Biochemist: How does a binder cover a patch of leucines and isoleucines while satisfying the charged and polar groups beside it? That is the problem at this largely helical site on an AraC family transcriptional regulator from Vibrio ishigakensis.

The target sequence is: MVSNLIKESLEIGFLDRVINFIESKLESEISLPMLSQYLGVSESTVKRKLASEKHTFSELVRDKRVSRGATLLRAGRTPITQIADACGYKTAAHFSAAFKSVYGCTPKTFRRERRQP

The starting nanobody, numbered sequentially, is: QVQLQESGGGSVQAGGSLTLSCAASGYTSNIVAMGWFRQAPGKENEGVAAIKVSYGSTTYADSVKGRFTISRDNAKDTVYLRMNSLKPEDTAIYYCASATINAETNEASEYWGQGTQVTVSS

Predicted structure:
Amino acid sequence: MVSNLIKESLEIGFLDRVINFIESKLESEISLPMLSQYLGVSESTVKRKLASEKHTFSELVRDKRVSRGATLLRAGRTPITQIADACGYKTAAHFSAAFKSVYGCTPKTFRRERRQP
Amino acid sequence: QVQLQESGGGSVQAGGSLTLSCAASGYTSNIVAMGWFRQAPGKENEGVAAIKVSYGSTTYADSVKGRFTISRDNAKDTVYLRMNSLKPEDTAIYYCASATINAETNEASEYWGQGTQVTVSS
């Protein structure tokens, strides 16, 4: 009925559920076994389904963490060490390396050159 | 739970434009998709447009493609439906809807606004 129309029009799929889980736990440890248990499928099934959409679990976690970092960098002047912690990184150095691998520049450079619109 | 409040409905002549807004409040962090549905008198409810929160992908009913645009302000948990080139056939009550996924249980839920009337006269 109406709920079926939402599903058809919005199509809540496997990737939506994976991303929602990851985003809800960005500041914490996230593991494939946790995701597998959450989804009710085996780890190999998770890997296969993600691969069919050209993703890996570790890349999705990294990408979502640094994307949250980019949002925080645009939003204000929060110290990079606090942003790293809010994104689930134990050190600013680890955050900066991950951020650079995704955005091509350090968080410091990103903030200096890419202000909030 | 999530509360949805539509606004922006009204009357307009054919060829005109309206923009509907849907503000979400409550436990909005679990929202994974938002969309618009409509029901005209004597007709079944139909999906109009939808947007995925995390990657911004959109879907439209064939009847509104090229005329309507759905968008979202992530900072405000608000979804918009810009309706251009309106036709009398677009006359309906427009409902905002959201889909949520519980991050602990994987349980999906849906929430609906009360609806806003759009009337397009010739």
């Amino acid at each position: 009925m109406v709920s079926n129309l939402i599903k058809e029009s919005l199509e809540i799929g496997f990737l939506d559920r994976v991303i929602n889980f990851i985003e809800s736990k960005l500041e914490s440890e996230i593991s494939l076994p946790m995701l597998s248990q959450y989804l009710g499928v085996s780890e190999s099934t998770v890997k296969r389904k993600l691969a069919s959409e050209k993703h890996t679990f570790s890349e999705l976690v990294r990408d979502k963490r640094v994307s949250r970092g980019a949002t925080l960098l645009r939003a204000g002047r929060t110290p990079i060490t606090q942003i790293a912690d809010a994104c689930g990184y134990k050190t600013a150095a680890h955050f900066s390396a991950a951020f650079k691998s995704v955005y091509g520049c350090t968080p410091k450079t990103f903030r200096r050159e890419r202000r909030q619109p | 739970q999530v509360q949805l409040q539509e606004s922006g409905g009204g009357s307009v002549q054919a060829g005109g434009s309206l923009t509907l807004s849907c503000a979400a409040s409550g436990y909005t962090s679990n929202i994974v998709a938002m969309g618009w549905f409509r029901q005209a008198p004597g007709k079944e409810n139909e999906g109009v447009a939808a947007i995925k929160v995390s990657y911004g992908s959109t879907t439209y009913a064939d009847s509104v493609k090229g005329r309507f645009t759905i968008s979202r302000d992530n900072a405000k948990d608000t979804v918009y439906l810009r309706m251009n080139s309106l036709k009398p056939e677009d006359t309906a009550i427009y409902y905002c809807a959201s889909a949520t996924i519980n991050a602990e249980t994987n349980e999906a839920s849906e929430y609906w606004g009360q609806g806003t009337q759009v009337t397009v006269s010739s």

Structural biologist: The structures and binding changes here are all computed, not measured.

Biochemist: Take the binder's asparagine 30 to histidine and lysine 52 to serine: better binder, worse, or equivalent?

Structural biologist: Far worse, by prediction. Lys52 in CDR2 forms a salt bridge with target Asp16 and a hydrogen bond to the target's Glu11 backbone, while Asn30 only grazes the surface. The candidate has no reliable placement, plausibly because serine lacks lysine's reach and charge.

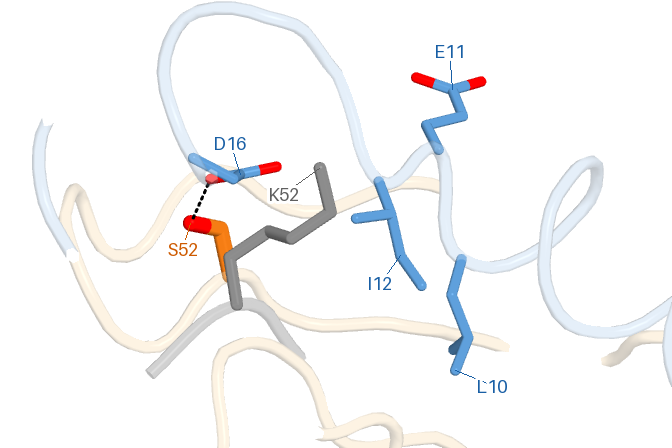
Lysine 52 to serine, with the old side chain gray, the new one orange, and target residues including Glu11 and Asp16 blue. The close-ups each come from a single predicted structure, whose polar contacts are dashed; the discussion ignores those that don't recur across predictions.

Biochemist: Characterise valine 32 to isoleucine with lysine 52 to alanine.

Structural biologist: Predicted binding is severely impaired. Val32 in CDR1 rests against target Ile12 and Asn20. Isoleucine might crowd that spot, and alanine cannot keep the salt bridge, but the complex is too uncertain to separate these explanations.

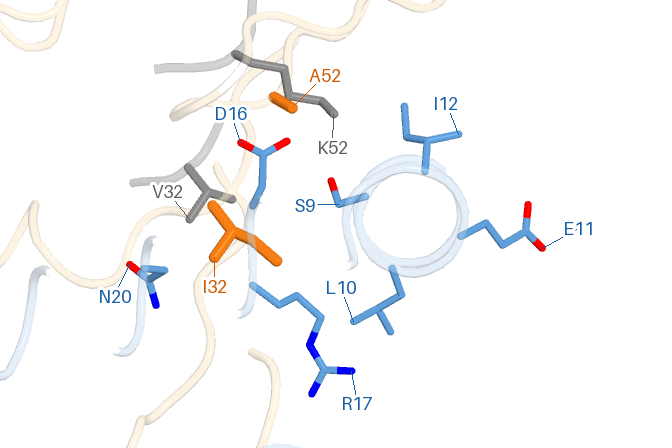
Valine 32 to isoleucine and lysine 52 to alanine, near target Ile12, Asp16 and Asn20.

Biochemist: Are alanine 103 to leucine and asparagine 106 to aspartate tolerated?

Structural biologist: No, a large affinity loss is predicted. Asn106 in CDR3 hydrogen-bonds to target Arg17 and lies against target Tyr38, while Ala103 makes only glancing contact. Aspartate removes a hydrogen-bond donor and leucine adds bulk. Either could matter, but no dependable arrangement emerges.

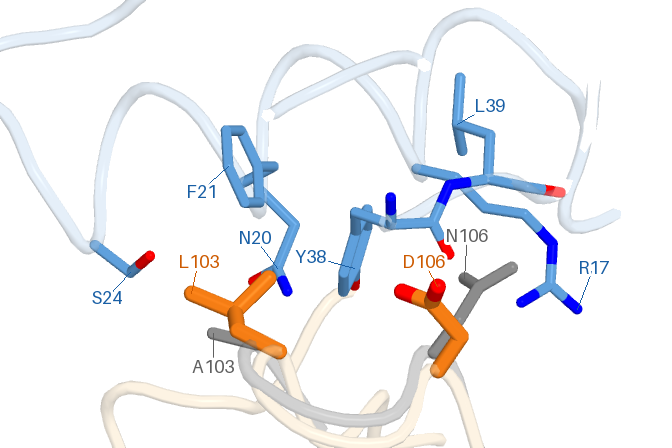
Alanine 103 to leucine and asparagine 106 to aspartate, overlaid on the earlier pose near target Arg17 and Tyr38.

Biochemist: What is your verdict on serine 54 to aspartate with glutamate 104 to isoleucine?

Structural biologist: Unfavourable; modelled binding goes down. Ser54 hydrogen-bonds to target Glu23. Aspartate reaches target Ile19 and Lys64 but puts a negative charge beside that glutamate. Isoleucine also forfeits Glu104's salt bridge to target Lys25. The starting design remains the current lead.

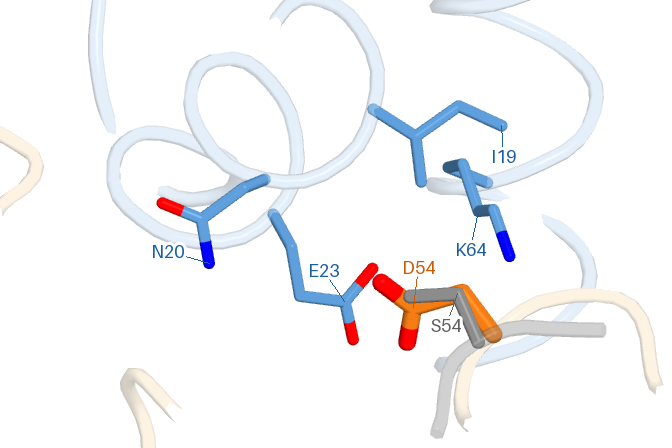
Serine 54 to aspartate, near target Ile19, Glu23 and Lys64.

Biochemist: Evaluate alanine 33 to isoleucine with isoleucine 101 to valine.

Structural biologist: A better predicted binder, and now the current lead. Ala33 meets target Leu10, and isoleucine extends that nonpolar contact to target Ile12. Val101 keeps target Ile12 and the backbone hydrogen bond to target Asn20, although Lys52 loses its bond to the target backbone. Neither replacement can be credited alone.

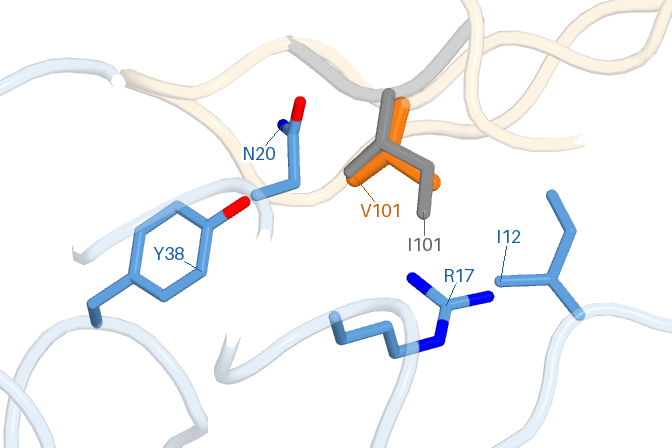
Isoleucine 101 to valine, near target Ile12, Arg17 and Asn20.

Biochemist: How does binding respond to alanine 103 to leucine with glutamate 104 to leucine?

Structural biologist: It is predicted to be impaired. Leu103 settles against target Asn20 and Ser24, which alanine only skims, but the salt bridge to target Lys25 disappears, as does Val101's backbone hydrogen bond. The added packing apparently cannot repay those polar losses.

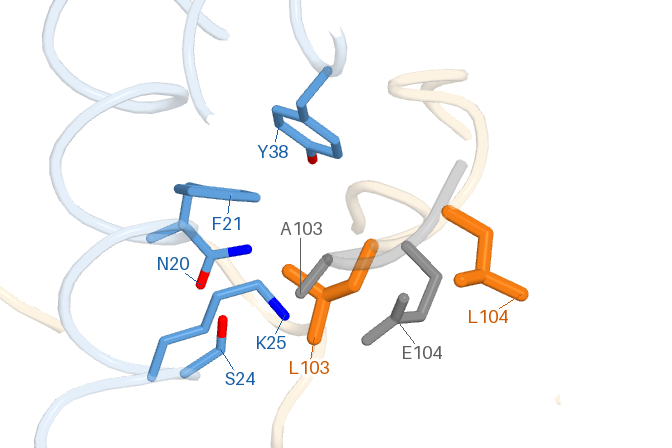
Alanine 103 to leucine and glutamate 104 to leucine, near target Asn20, Ser24 and Lys25.

Biochemist: Does affinity survive isoleucine 33 to threonine with threonine 100 to serine?

Structural biologist: Yes, predicted affinity is about unchanged. Thr33 keeps target Leu10 but loses target Ile12, while binder position 100 stays peripheral. Lys52 regains its bond to the target's Glu11 backbone, perhaps compensating. Neither replacement is carried forward.

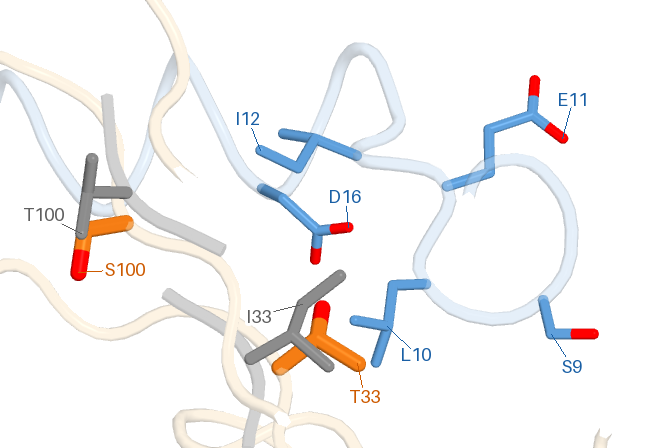
Isoleucine 33 to threonine and threonine 100 to serine, near target Leu10 and Ile12.

Biochemist: Your verdict on isoleucine 33 to valine with asparagine 102 to isoleucine?

Structural biologist: Unfavourable; computed binding falls. Val33 loses target Ile12, the backbone bond to target Tyr38 shifts from binder position 102 to Ala103, and Glu104's salt bridge breaks, though Lys52 recovers its hydrogen bond. Since the Thr33 candidate tolerates losing the same packing, I suspect the CDR3 disturbance.

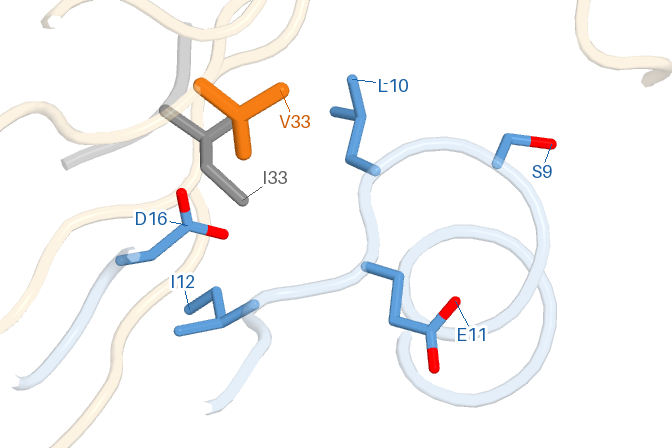
Isoleucine 33 to valine, near target Leu10 and Ile12.

Biochemist: Asparagine 102 to aspartate with glutamate 110 to tyrosine: better, worse, or equivalent?

Structural biologist: Better in the prediction, so both join the current lead. Asp102 preserves the backbone bond to target Tyr38. Where Glu110 touches target Leu10, tyrosine lies against target Ile6, Lys7 and Ile12, and nearby framework contacts rearrange. A ring plausibly suits this mostly nonpolar patch better than a carboxylate, though Asp102 may contribute.

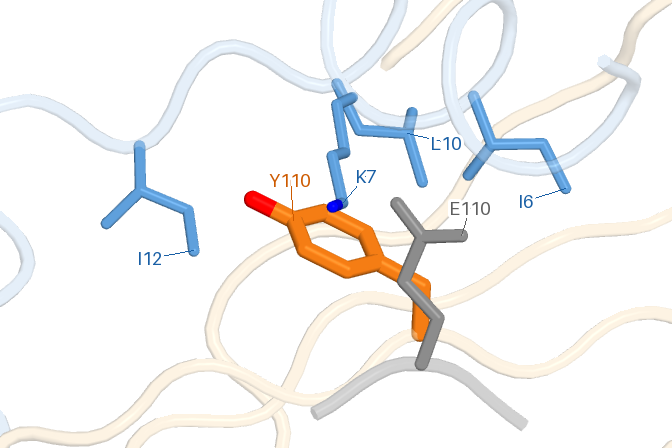
Glutamate 110 to tyrosine, near target Ile6, Lys7, Leu10 and Ile12.

Biochemist: Characterise asparagine 30 to serine with valine 101 to leucine.

Structural biologist: Modelled binding is essentially unchanged, and the current lead stands. Binder position 30 remains marginal. Leu101 still contacts target Ile12 and Arg17, but touches target Asn20 without valine's backbone hydrogen bond. Asn106 gains a bond to target Tyr38 while Lys52, Ser54 and Tyr110 lose interactions, so the changes may cancel.

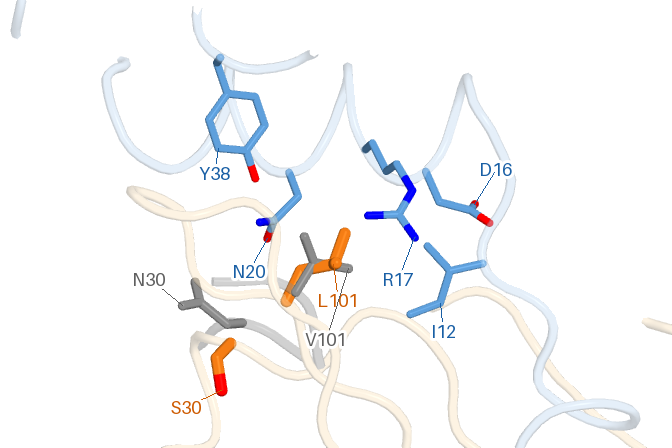
Asparagine 30 to serine and valine 101 to leucine, near target Ile12, Arg17 and Asn20.

Biochemist: Are serine 29 to histidine and alanine 97 to tryptophan tolerated?

Structural biologist: No, expected affinity drops. Binder position 29 stays at the fringe. Ala97 sits against target Ile6, whereas tryptophan finds no stable contact, and neighbouring binder residues lose their hold on target Ile6 and Leu10. The large ring probably disrupts a close fit.

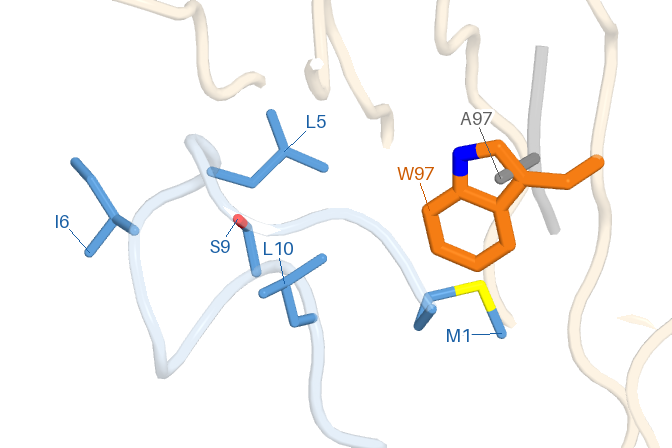
Alanine 97 to tryptophan, near target Leu5, Ile6 and Leu10.

Biochemist: How do you judge lysine 52 to phenylalanine with serine 98 to proline?

Structural biologist: Strongly unfavourable; predicted binding falls steeply. Phenylalanine cannot pair with target Asp16 as lysine does. Ser98 only brushes target Leu10, but proline could distort the base of CDR3. Without a trustworthy complex, both explanations are inferences.

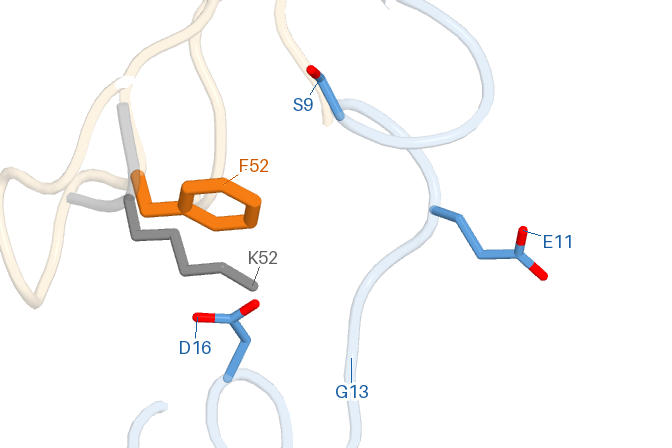
Lysine 52 to phenylalanine, near target Glu11 and Asp16.

Biochemist: Evaluate serine 54 to glycine with tyrosine 55 to threonine.

Structural biologist: A better predicted binder, which becomes the current lead. Gly54 trades serine's contact with target Ile19 for a backbone hydrogen bond to target Lys64. Thr55 largely gives up tyrosine's packing against target Leu15 and Ile19. Glycine's flexibility may help CDR2 settle, but the contacts do not fully explain the gain.

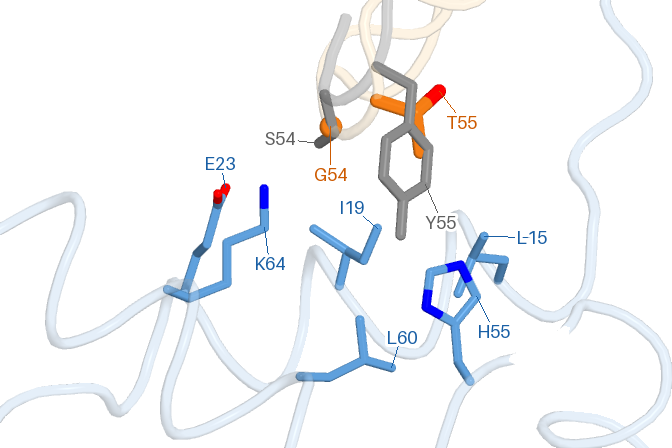
Serine 54 to glycine and tyrosine 55 to threonine, near target Leu15, Ile19 and Lys64.

Biochemist: What happens with valine 32 to asparagine and threonine 105 to leucine?

Structural biologist: Computed binding is severely impaired. Thr105 scarcely meets target Tyr38, whereas Val32 lies against target Ile12 and Asn20. Burying a polar amide there could be costly, but no convincing complex emerges, and Leu105 may share the blame.

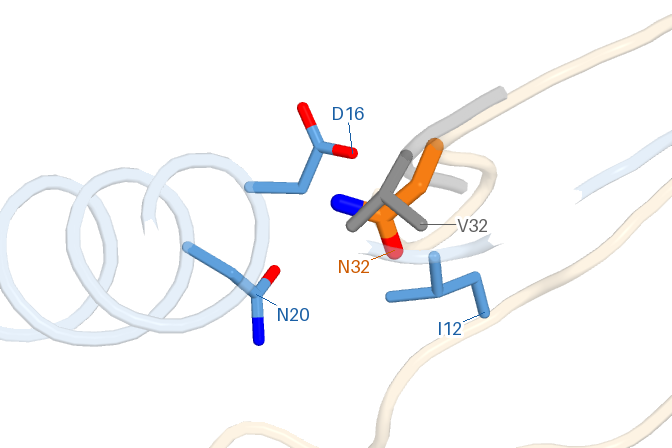
Valine 32 to asparagine, near target Ile12, Asp16 and Asn20.

Biochemist: Is affinity kept with serine 29 to glutamate and asparagine 30 to valine?

Structural biologist: No, it is predicted to fall. Both original residues graze target Asn20. Val30 makes firmer contact, while Glu29 has no consistent partner. These contacts leave the loss unexplained.

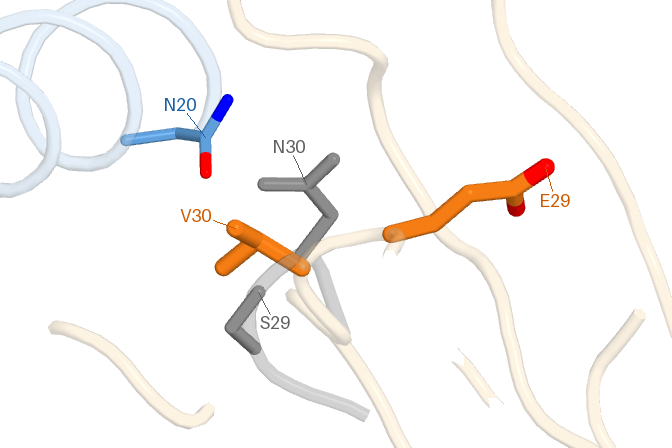
Serine 29 to glutamate and asparagine 30 to valine, near target Asn20.

Biochemist: Your verdict on serine 29 to isoleucine with aspartate 102 to glycine?

Structural biologist: Unfavourable; modelled binding declines. Ile29 stays peripheral, Gly102 keeps the backbone bond to target Tyr38, and Asn30 even gains a hydrogen bond to target Asn20. Glycine may loosen CDR3, but the contacts show no clear cause.

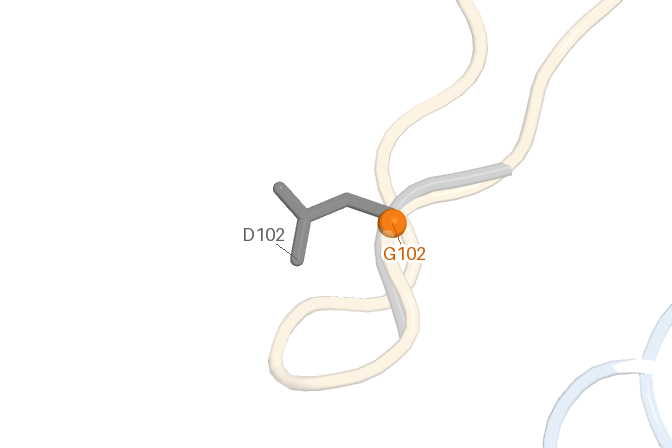
Aspartate 102 to glycine, with no target residue close enough to draw.

Biochemist: Which design comes out best overall?

Structural biologist: The one carrying Ile33, Gly54, Thr55, Val101, Asp102 and Tyr110. It is predicted to bind far better than the start, with a confidently modelled interface.

Its sequence is: QVQLQESGGGSVQAGGSLTLSCAASGYTSNIVIMGWFRQAPGKENEGVAAIKVGTGSTTYADSVKGRFTISRDNAKDTVYLRMNSLKPEDTAIYYCASATVDAETNEASYYWGQGTQVTVSS

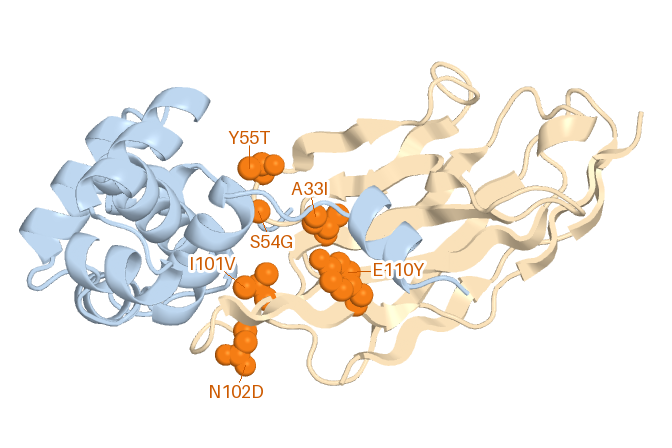
The whole final complex, with the target pale blue, the binder pale orange and side chains that differ from the start as orange spheres.

Biochemist: So what does this target want from a binder?

Structural biologist: The predictions favour nonpolar cover for target Leu5, Ile6, Leu10 and Ile12. The binder supplies it through aliphatic Val32, Ile33 and Val101, aromatic Phe37, Tyr110 and Trp112, and small Ala97 and Ala99, with some latitude at positions 33 and 101.

Around that patch they favour matched polar partners: positive Lys52 for target Asp16, negative Glu104 for target Lys25, and Asn106's amide for target Arg17. The binder's backbone at positions 54, 101 and 102 bonds to target Lys64, Asn20 and Tyr38, respectively.

Because the replacements come in pairs, individual rules are tentative. Still, the predictions argue against removing either salt bridge, placing an acid beside target Glu23, making binder position 32 polar, or forcing bulk into binder position 97.